Designing a nanobody against TonB

The target is the energy transducer TonB from an unclassified Hymenobacter: MVKPDEPARPVGGTEAFFAWIQENQKYPALARQRKVEGRVMMEFIVEKDGSLVEPKVIKRLGSGLDEEALRLIKAAPKWTPARYKGQPMKQKMVLPVVFQL

The starting nanobody, numbered sequentially like the target: QVQLQESGGGLVQAGGSLRLSCTASGRTSGIDTVGWFRQAPGKEREFVATVLFVLSLTDYADSVKGRFTISRDNAKNTVYLQMNSLKPEDTAVYYCAAGYVLFSDDEEYYYYWGQGTQVTVSS

Here is the predicted structure of the unmutated complex.
């Protein structure tokens, strides 16, 4: 796998991306009732056009939180794609969606 | 390109402490994550700790929880691994590794690696 010389990044930066996740999450009623908190670990690919594709939950929390994490990744704005020598390329990402009451 | 340099390794008695440093240089803008890995002679390299900067989120291998602490000094582009209550089993070469928008114990997701620093814990 060729390593990018310019990594994929959220438009507006990493801080803005996680702020967007926090601002747009809809805490499932069951998870809130059961007071379930934690991290849903997400994997996805940033495509050559910046789209986020093939989202997968790789560590689950249950109580609807996994589905909400999937929804958030699917709803997220495009990223700036990774590049190698000026050419866009795919990049796999692994990151948490954090749920905290 | 990003260069990572570890320092702070050495010889220490069991029960002692060491603080490892990982300093990044080059095109460090956009590095979001630093992890520490270690490799003992004859063994596979294993995860030790990681930090995702923007969330101040940390994770540790079970074998080091409560004894090791990962932290960051933003002003110096430096990540530290404070290693307390050291055991002979902690003897290894310690590597820092860096990545972008990542939080994982899997070394395959880390793009840049340092040369390693030897830690030796004697009985």

All structures here are modeled, and the effects on binding are estimates that have not been tested by experiment.

Should we worry that changing the nanobody's Leu55 to Phe and Tyr109 to Arg might wreck binding? Yes, binding is predicted to worsen. In CDR2, Phe55 keeps the leucine's contact with target Phe18 and adds target Val98. In CDR3, Arg109 still touches target Val94, but trades packing against target Lys92 for a hydrogen bond to its backbone. The nanobody's Phe103 also loses its backbone hydrogen bond with target Val94, which may outweigh the gains.

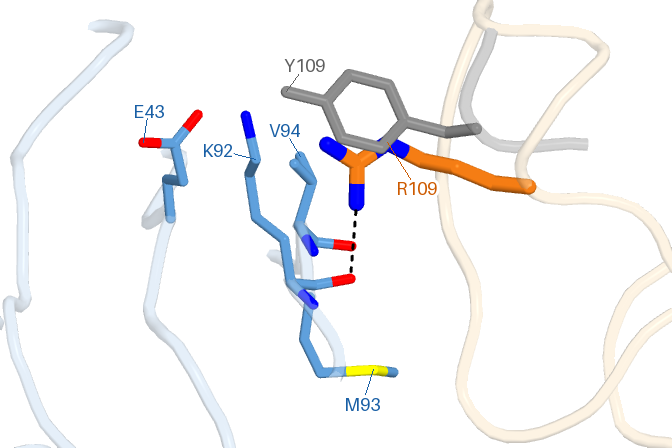
Tyr109 to Arg near target Lys92 and Val94, with the old side chain gray, the new one orange and target residues blue. The close-ups each come from a single predicted structure, whose polar contacts are dashed; the description keeps to bonds found in a majority of the models.

Can we order Ser29 to Asp with Tyr110 to Arg without fear of losing binding? No, predicted binding drops. Ser29 in CDR1 only grazes target Arg9, and Asp29 makes no lasting contact, while position 110 just brushes target Lys3 either way. The nanobody's Gly30 and Asp32 pick up polar bonds to target Arg9, but the backbone bond from Phe103 to target Val94 disappears again, hinting that it matters.

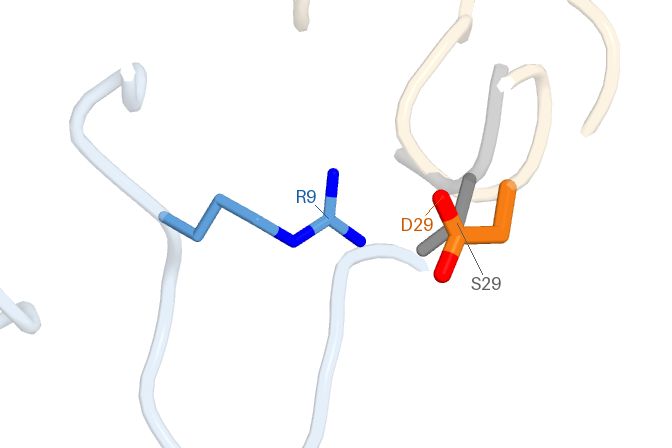
Ser29 to Asp, shown with target Arg9.

Does pairing Tyr100 to Glu with Tyr111 to Asp compromise recognition of the target? Yes, severely, in the model. Glu100 still rests against target Pro7. Asp111 forms a salt bridge with target Lys3, giving up the tyrosine's contacts with target Pro4 and Gln91. Aromatic rings suit proline surfaces, and one charge pair may be poor compensation for removing two rings.

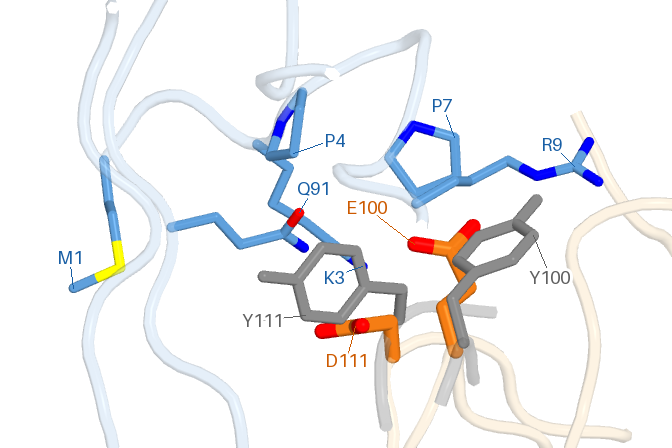
Tyr100 to Glu and Tyr111 to Asp, with target Lys3, Pro4, Pro7 and Gln91.

How would Leu57 to Ile with Tyr111 to Asp change the interaction? It likely wouldn't, and the parent sequence stays. Ile57 preserves the leucine's contacts with target Arg39 and Pro96, as suits a similar hydrocarbon side chain. Asp111 loses its hold on the target at little apparent cost, so the previous drop may owe more to Glu100 or to the combination.

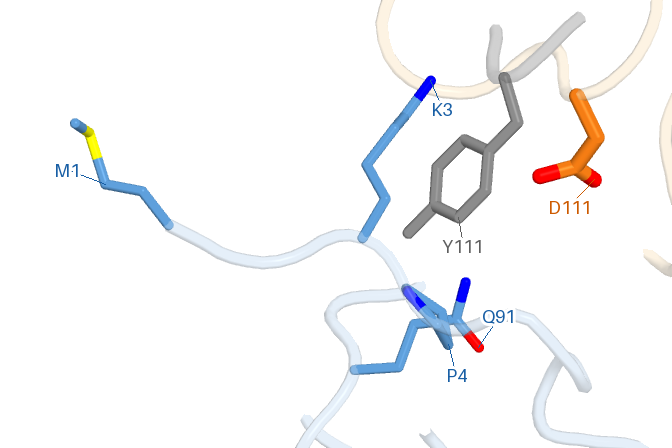
Tyr111 to Asp near target Lys3, Pro4 and Gln91.

Does Leu57 to Phe with Asp59 to Ser impair binding? Yes, the prediction is weaker binding. Phe57 keeps target Arg39 and Pro96 and extends to Val98, while neither residue at 59 engages the target consistently. The contacts don't explain the decline.

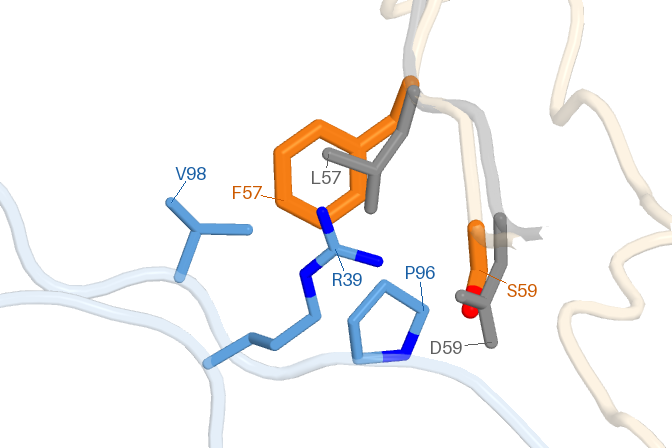
Leu57 to Phe and Asp59 to Ser, with target Arg39, Pro96 and Val98.

Is there reason to fear for binding with Asp32 to Glu and Tyr100 to Lys? Yes, it is expected to weaken. Glu32 retains the hydrogen bond to target Thr14, and Lys100 still meets target Pro7. With the partners unchanged, the cause is unclear, though a flexible lysine may cover proline less well than a ring does.

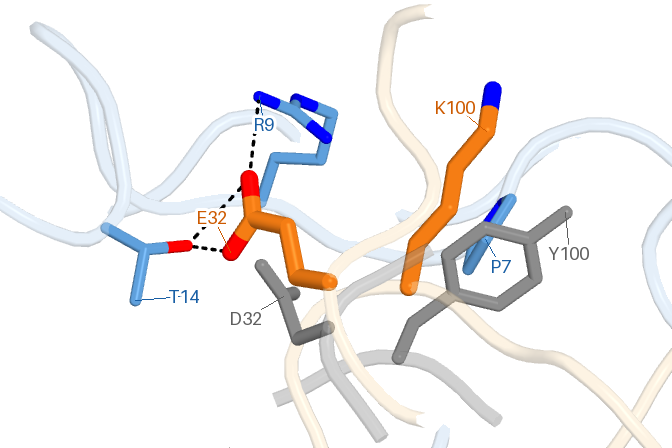
Asp32 to Glu and Tyr100 to Lys, with target Pro7, Arg9 and Thr14.

Is it safe to order Gly30 to Ser with Ser104 to Gly? Yes, predicted binding improves greatly, and this becomes the parent sequence. Position 30 still just skims target Arg9, and Gly104 loses the serine's faint touch on target Val94. The action is elsewhere in CDR3: Leu102 settles against target Met93 and Val94, and the Glu108 backbone bonds to target Lys3, while Phe103, Tyr109 and Tyr111 each shed a contact. Glycine's flexibility may let the loop reseat, though the two substitutions arrive together.

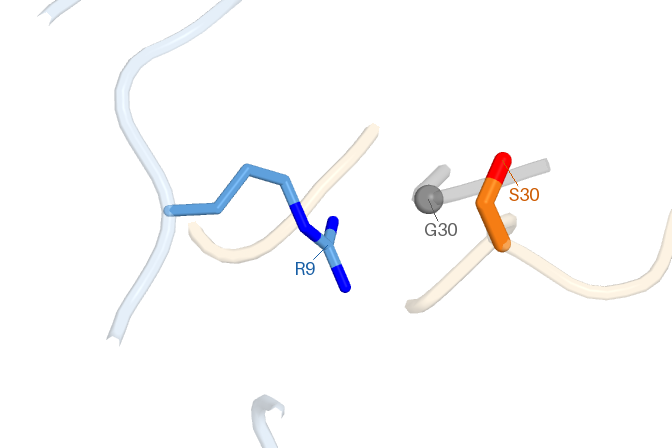
Gly30 to Ser beside target Arg9.

Does recognition suffer with Leu52 to Phe and Tyr110 to Val? Yes, the model has it badly compromised. Leu52 touches both target Phe18 and Pro96, linking a helix to a strand, whereas Phe52 leaves Pro96 for Thr14. Val110 keeps the backbone hydrogen bond to target Lys3. The nanobody's Leu102 also lifts off the strand, so the bulkier ring may be displacing its neighbors.

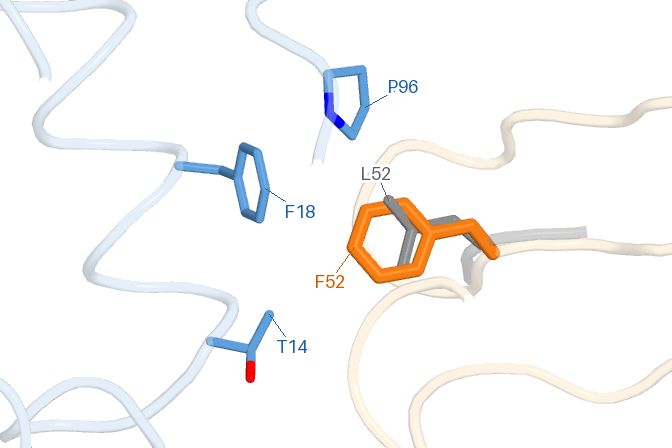
Leu52 to Phe among target Thr14, Phe18 and Pro96.

What would Gly104 to Ser with Tyr111 to Asp do to the interaction? It would weaken it sharply, by prediction. Asp111 gives up contact with target Lys3 and a hydrogen bond to the backbone of target Pro4. Ser104 stays clear of the target, yet Leu102 loses target Met93 and Val94. Since Asp111 was tolerated once before, this suggests that Gly104 supports the favorable loop shape.

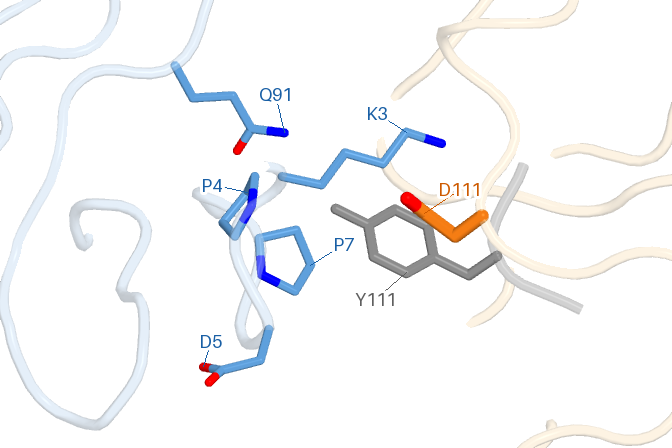
Tyr111 to Asp, with target Lys3, Pro4, Pro7 and Gln91.

Is binding impaired by Ser30 to Gly with Thr33 to Val? No, it is predicted to stay about the same, and the parent sequence is kept. Gly30 makes a backbone hydrogen bond to target Arg9, and position 33 stays off the target. Undoing Ser30 costs little here, again pointing toward Gly104 as the source of the earlier gain.

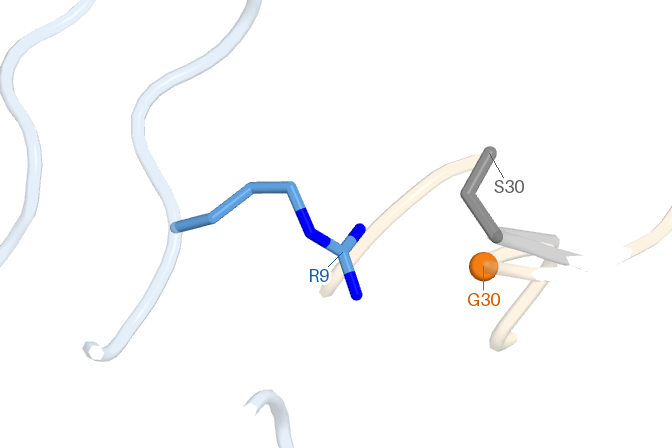
Ser30 to Gly next to target Arg9.

Might Ser30 to Thr with Leu55 to Phe spoil binding? Yes, modeled binding gets worse. Thr30 is as marginal against target Arg9 as serine was. Phe55 again adds target Val98, but the nanobody's Leu52 and Val101 both lose target Phe18. Both designs with Phe55 fall behind, perhaps because the ring crowds this hydrophobic patch.

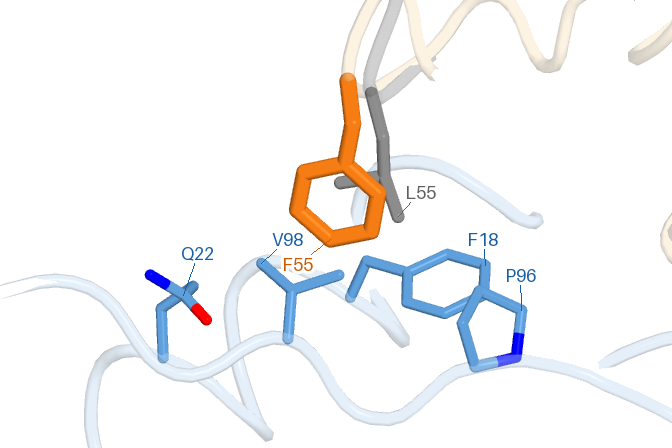
Leu55 to Phe, with target Phe18, Pro96 and Val98.

Could we order Val101 to Ile with Phe103 to Ile and count on keeping binding? No, a steep drop is predicted. Ile101 keeps target Phe18 and Trp79 and adds Pro10, Thr14, Met93 and Leu95. Ile103 still meets target Met41 and Pro96 but loses the backbone hydrogen bond with Val94, and Glu108 and Tyr111 lose bonds farther along CDR3. Extra hydrophobic contact apparently cannot make up for a loop that pairs less well with the target's strand.

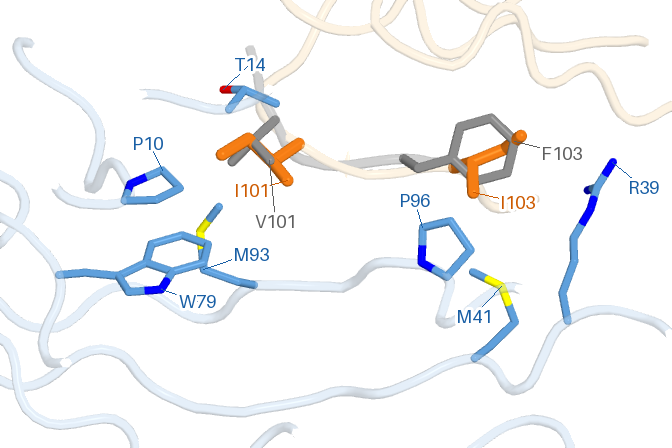
Val101 to Ile and Phe103 to Ile, with target Met41, Trp79, Met93 and Pro96.

Do Val101 to Thr and Tyr111 to Ala compromise recognition? Yes, heavily, according to the prediction. Thr101 exchanges target Phe18 and Trp79 for Leu95, and little Ala111 hardly reaches target Lys3 and loses the bond to target Pro4. The nanobody's Asp32 also lets go of target Thr14. Several anchors loosen at once, so neither substitution can be singled out.

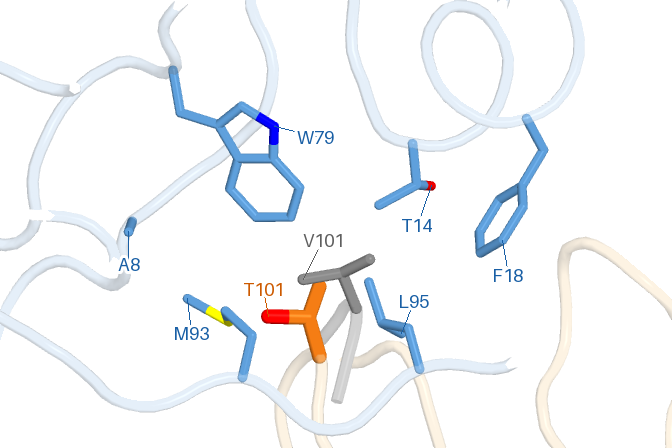
Val101 to Thr near target Phe18, Trp79 and Leu95.

How does the interaction respond to Leu57 to Glu with Val101 to Asn? It is expected to change little, so the parent sequence stands. Glu57 gives up target Pro96 but forms a salt bridge with target Arg39, as does the nanobody's Asp59. Asn101 leaves target Phe18, keeps Trp79, and gains Leu95 and a backbone hydrogen bond with Val94. A polar residue can evidently fit at 101, perhaps because the new bonds offset lost packing.

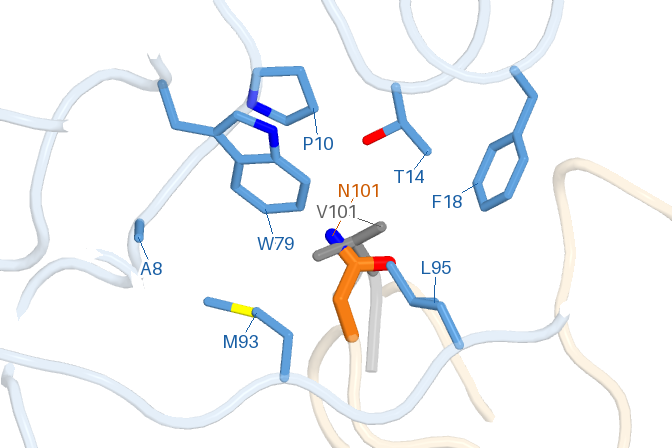
Val101 to Asn, with target Phe18, Trp79 and Leu95.

Would Leu55 to Gly with Leu102 to Gly impair binding? Yes, modeled binding falls a long way. Gly55 no longer reaches target Phe18, and Gly102 only skims the target strand from Met93 to Leu95. Removing both side chains strips away hydrophobic cover and may leave both loops too floppy.

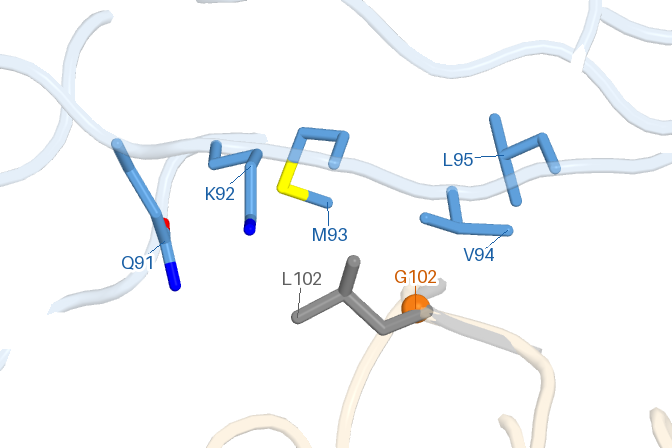
Leu102 to Gly along target Met93, Val94 and Leu95.

Should Thr33 to Val with Leu102 to Ser make us nervous about binding? No, it is predicted to improve, and this design is the new parent sequence. Val33, like the threonine, stays off the target. Ser102 replaces the leucine's packing against target Met93 and Val94 with a hydrogen bond to the Val94 backbone, while Tyr111 switches its hydrogen bond from target Pro4 to Gln91. An exposed strand edge suits a small polar partner, and since Val33 appeared earlier in a neutral design, Ser102 is the likelier contributor.

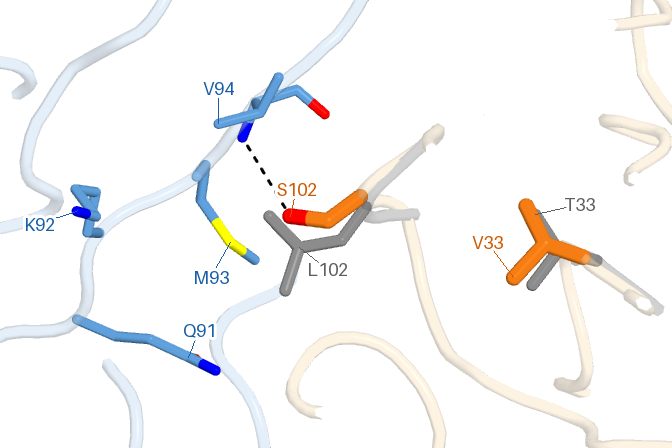
Leu102 to Ser and Thr33 to Val, with target Met93 and Val94.

Can Val101 to Thr with Ser102 to Val be ordered without risking binding? No, predicted binding is far weaker. Thr101 keeps target Trp79 and Met93 and adds Leu95. Val102 restores packing against target Met93 and Val94 but has no hydroxyl for the serine's hydrogen bond. That loss may matter, though Thr101 has now appeared in two large drops, each with Asp32 losing contact with target Thr14.

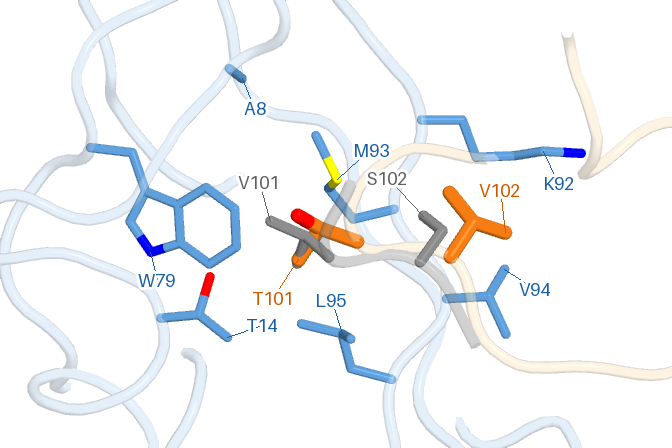
Val101 to Thr and Ser102 to Val, with target Trp79, Met93, Val94 and Leu95.

Is recognition compromised by Val54 to Tyr with Tyr100 to Ile? Yes, it is predicted to decline. Val54 fits against Thr14, Glu15 and Phe18 on the target's helix, while the larger Tyr54 misses Thr14. Ile100 keeps target Pro7 and Arg9, but the nanobody's Phe103 loses target Met41. The helix may prefer a compact partner, although the missing ring at 100 could also be responsible.

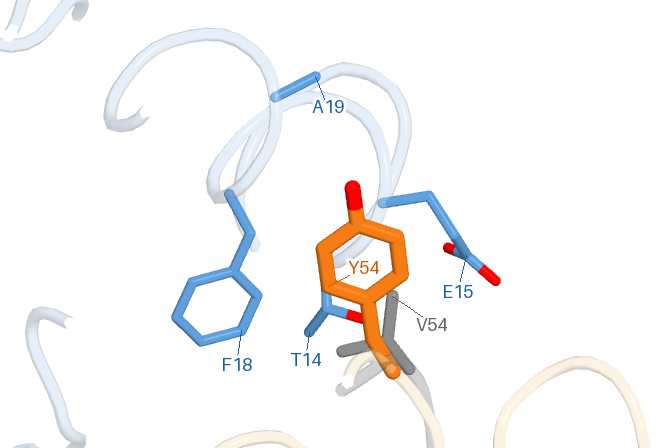
Val54 to Tyr against target Thr14, Glu15 and Phe18.

The best design overall carries Gly30 to Ser, Thr33 to Val, Leu102 to Ser and Ser104 to Gly. Its modeled interface is confident, and it is predicted to bind far better than the starting nanobody.

Its sequence is: QVQLQESGGGLVQAGGSLRLSCTASGRTSSIDVVGWFRQAPGKEREFVATVLFVLSLTDYADSVKGRFTISRDNAKNTVYLQMNSLKPEDTAVYYCAAGYVSFGDDEEYYYYWGQGTQVTVSS

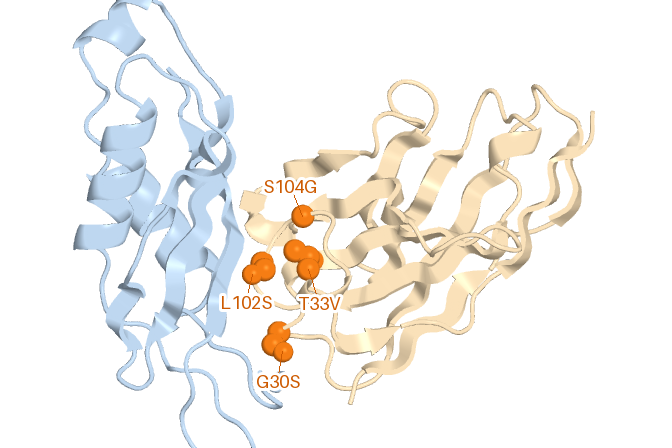
The final complex, with the target pale blue, the nanobody pale orange and side chains that differ from the start as orange spheres.

The predictions favor a CDR3 that fastens to the target's strand at Val94. That means a small hydrogen-bonding serine at nanobody position 102, Phe103 bonding through its backbone and covering target Met41 and Pro96, and a flexible glycine at 104. Val101 sits against target Trp79 and Met93, while Tyr100, Tyr109 and Tyr111 cover target Pro7, Val94 and Gln91. In CDR2, the models prefer medium-sized aliphatic side chains at 52, 54 and 55 around target Phe18. Position 57, beside target Arg39, accepts Leu, Ile or, in one pairing, Glu. In CDR1, Asp32 supplies a hydrogen bond to target Thr14.

Because substitutions come in pairs, the warnings apply to combinations. The predictions disfavor designs with new aromatic rings in CDR2, glycine at both 55 and 102, threonine at 101, or a replacement for Tyr100. Above all, they favor preserving the backbone bond to target Val94 over simply adding contacts.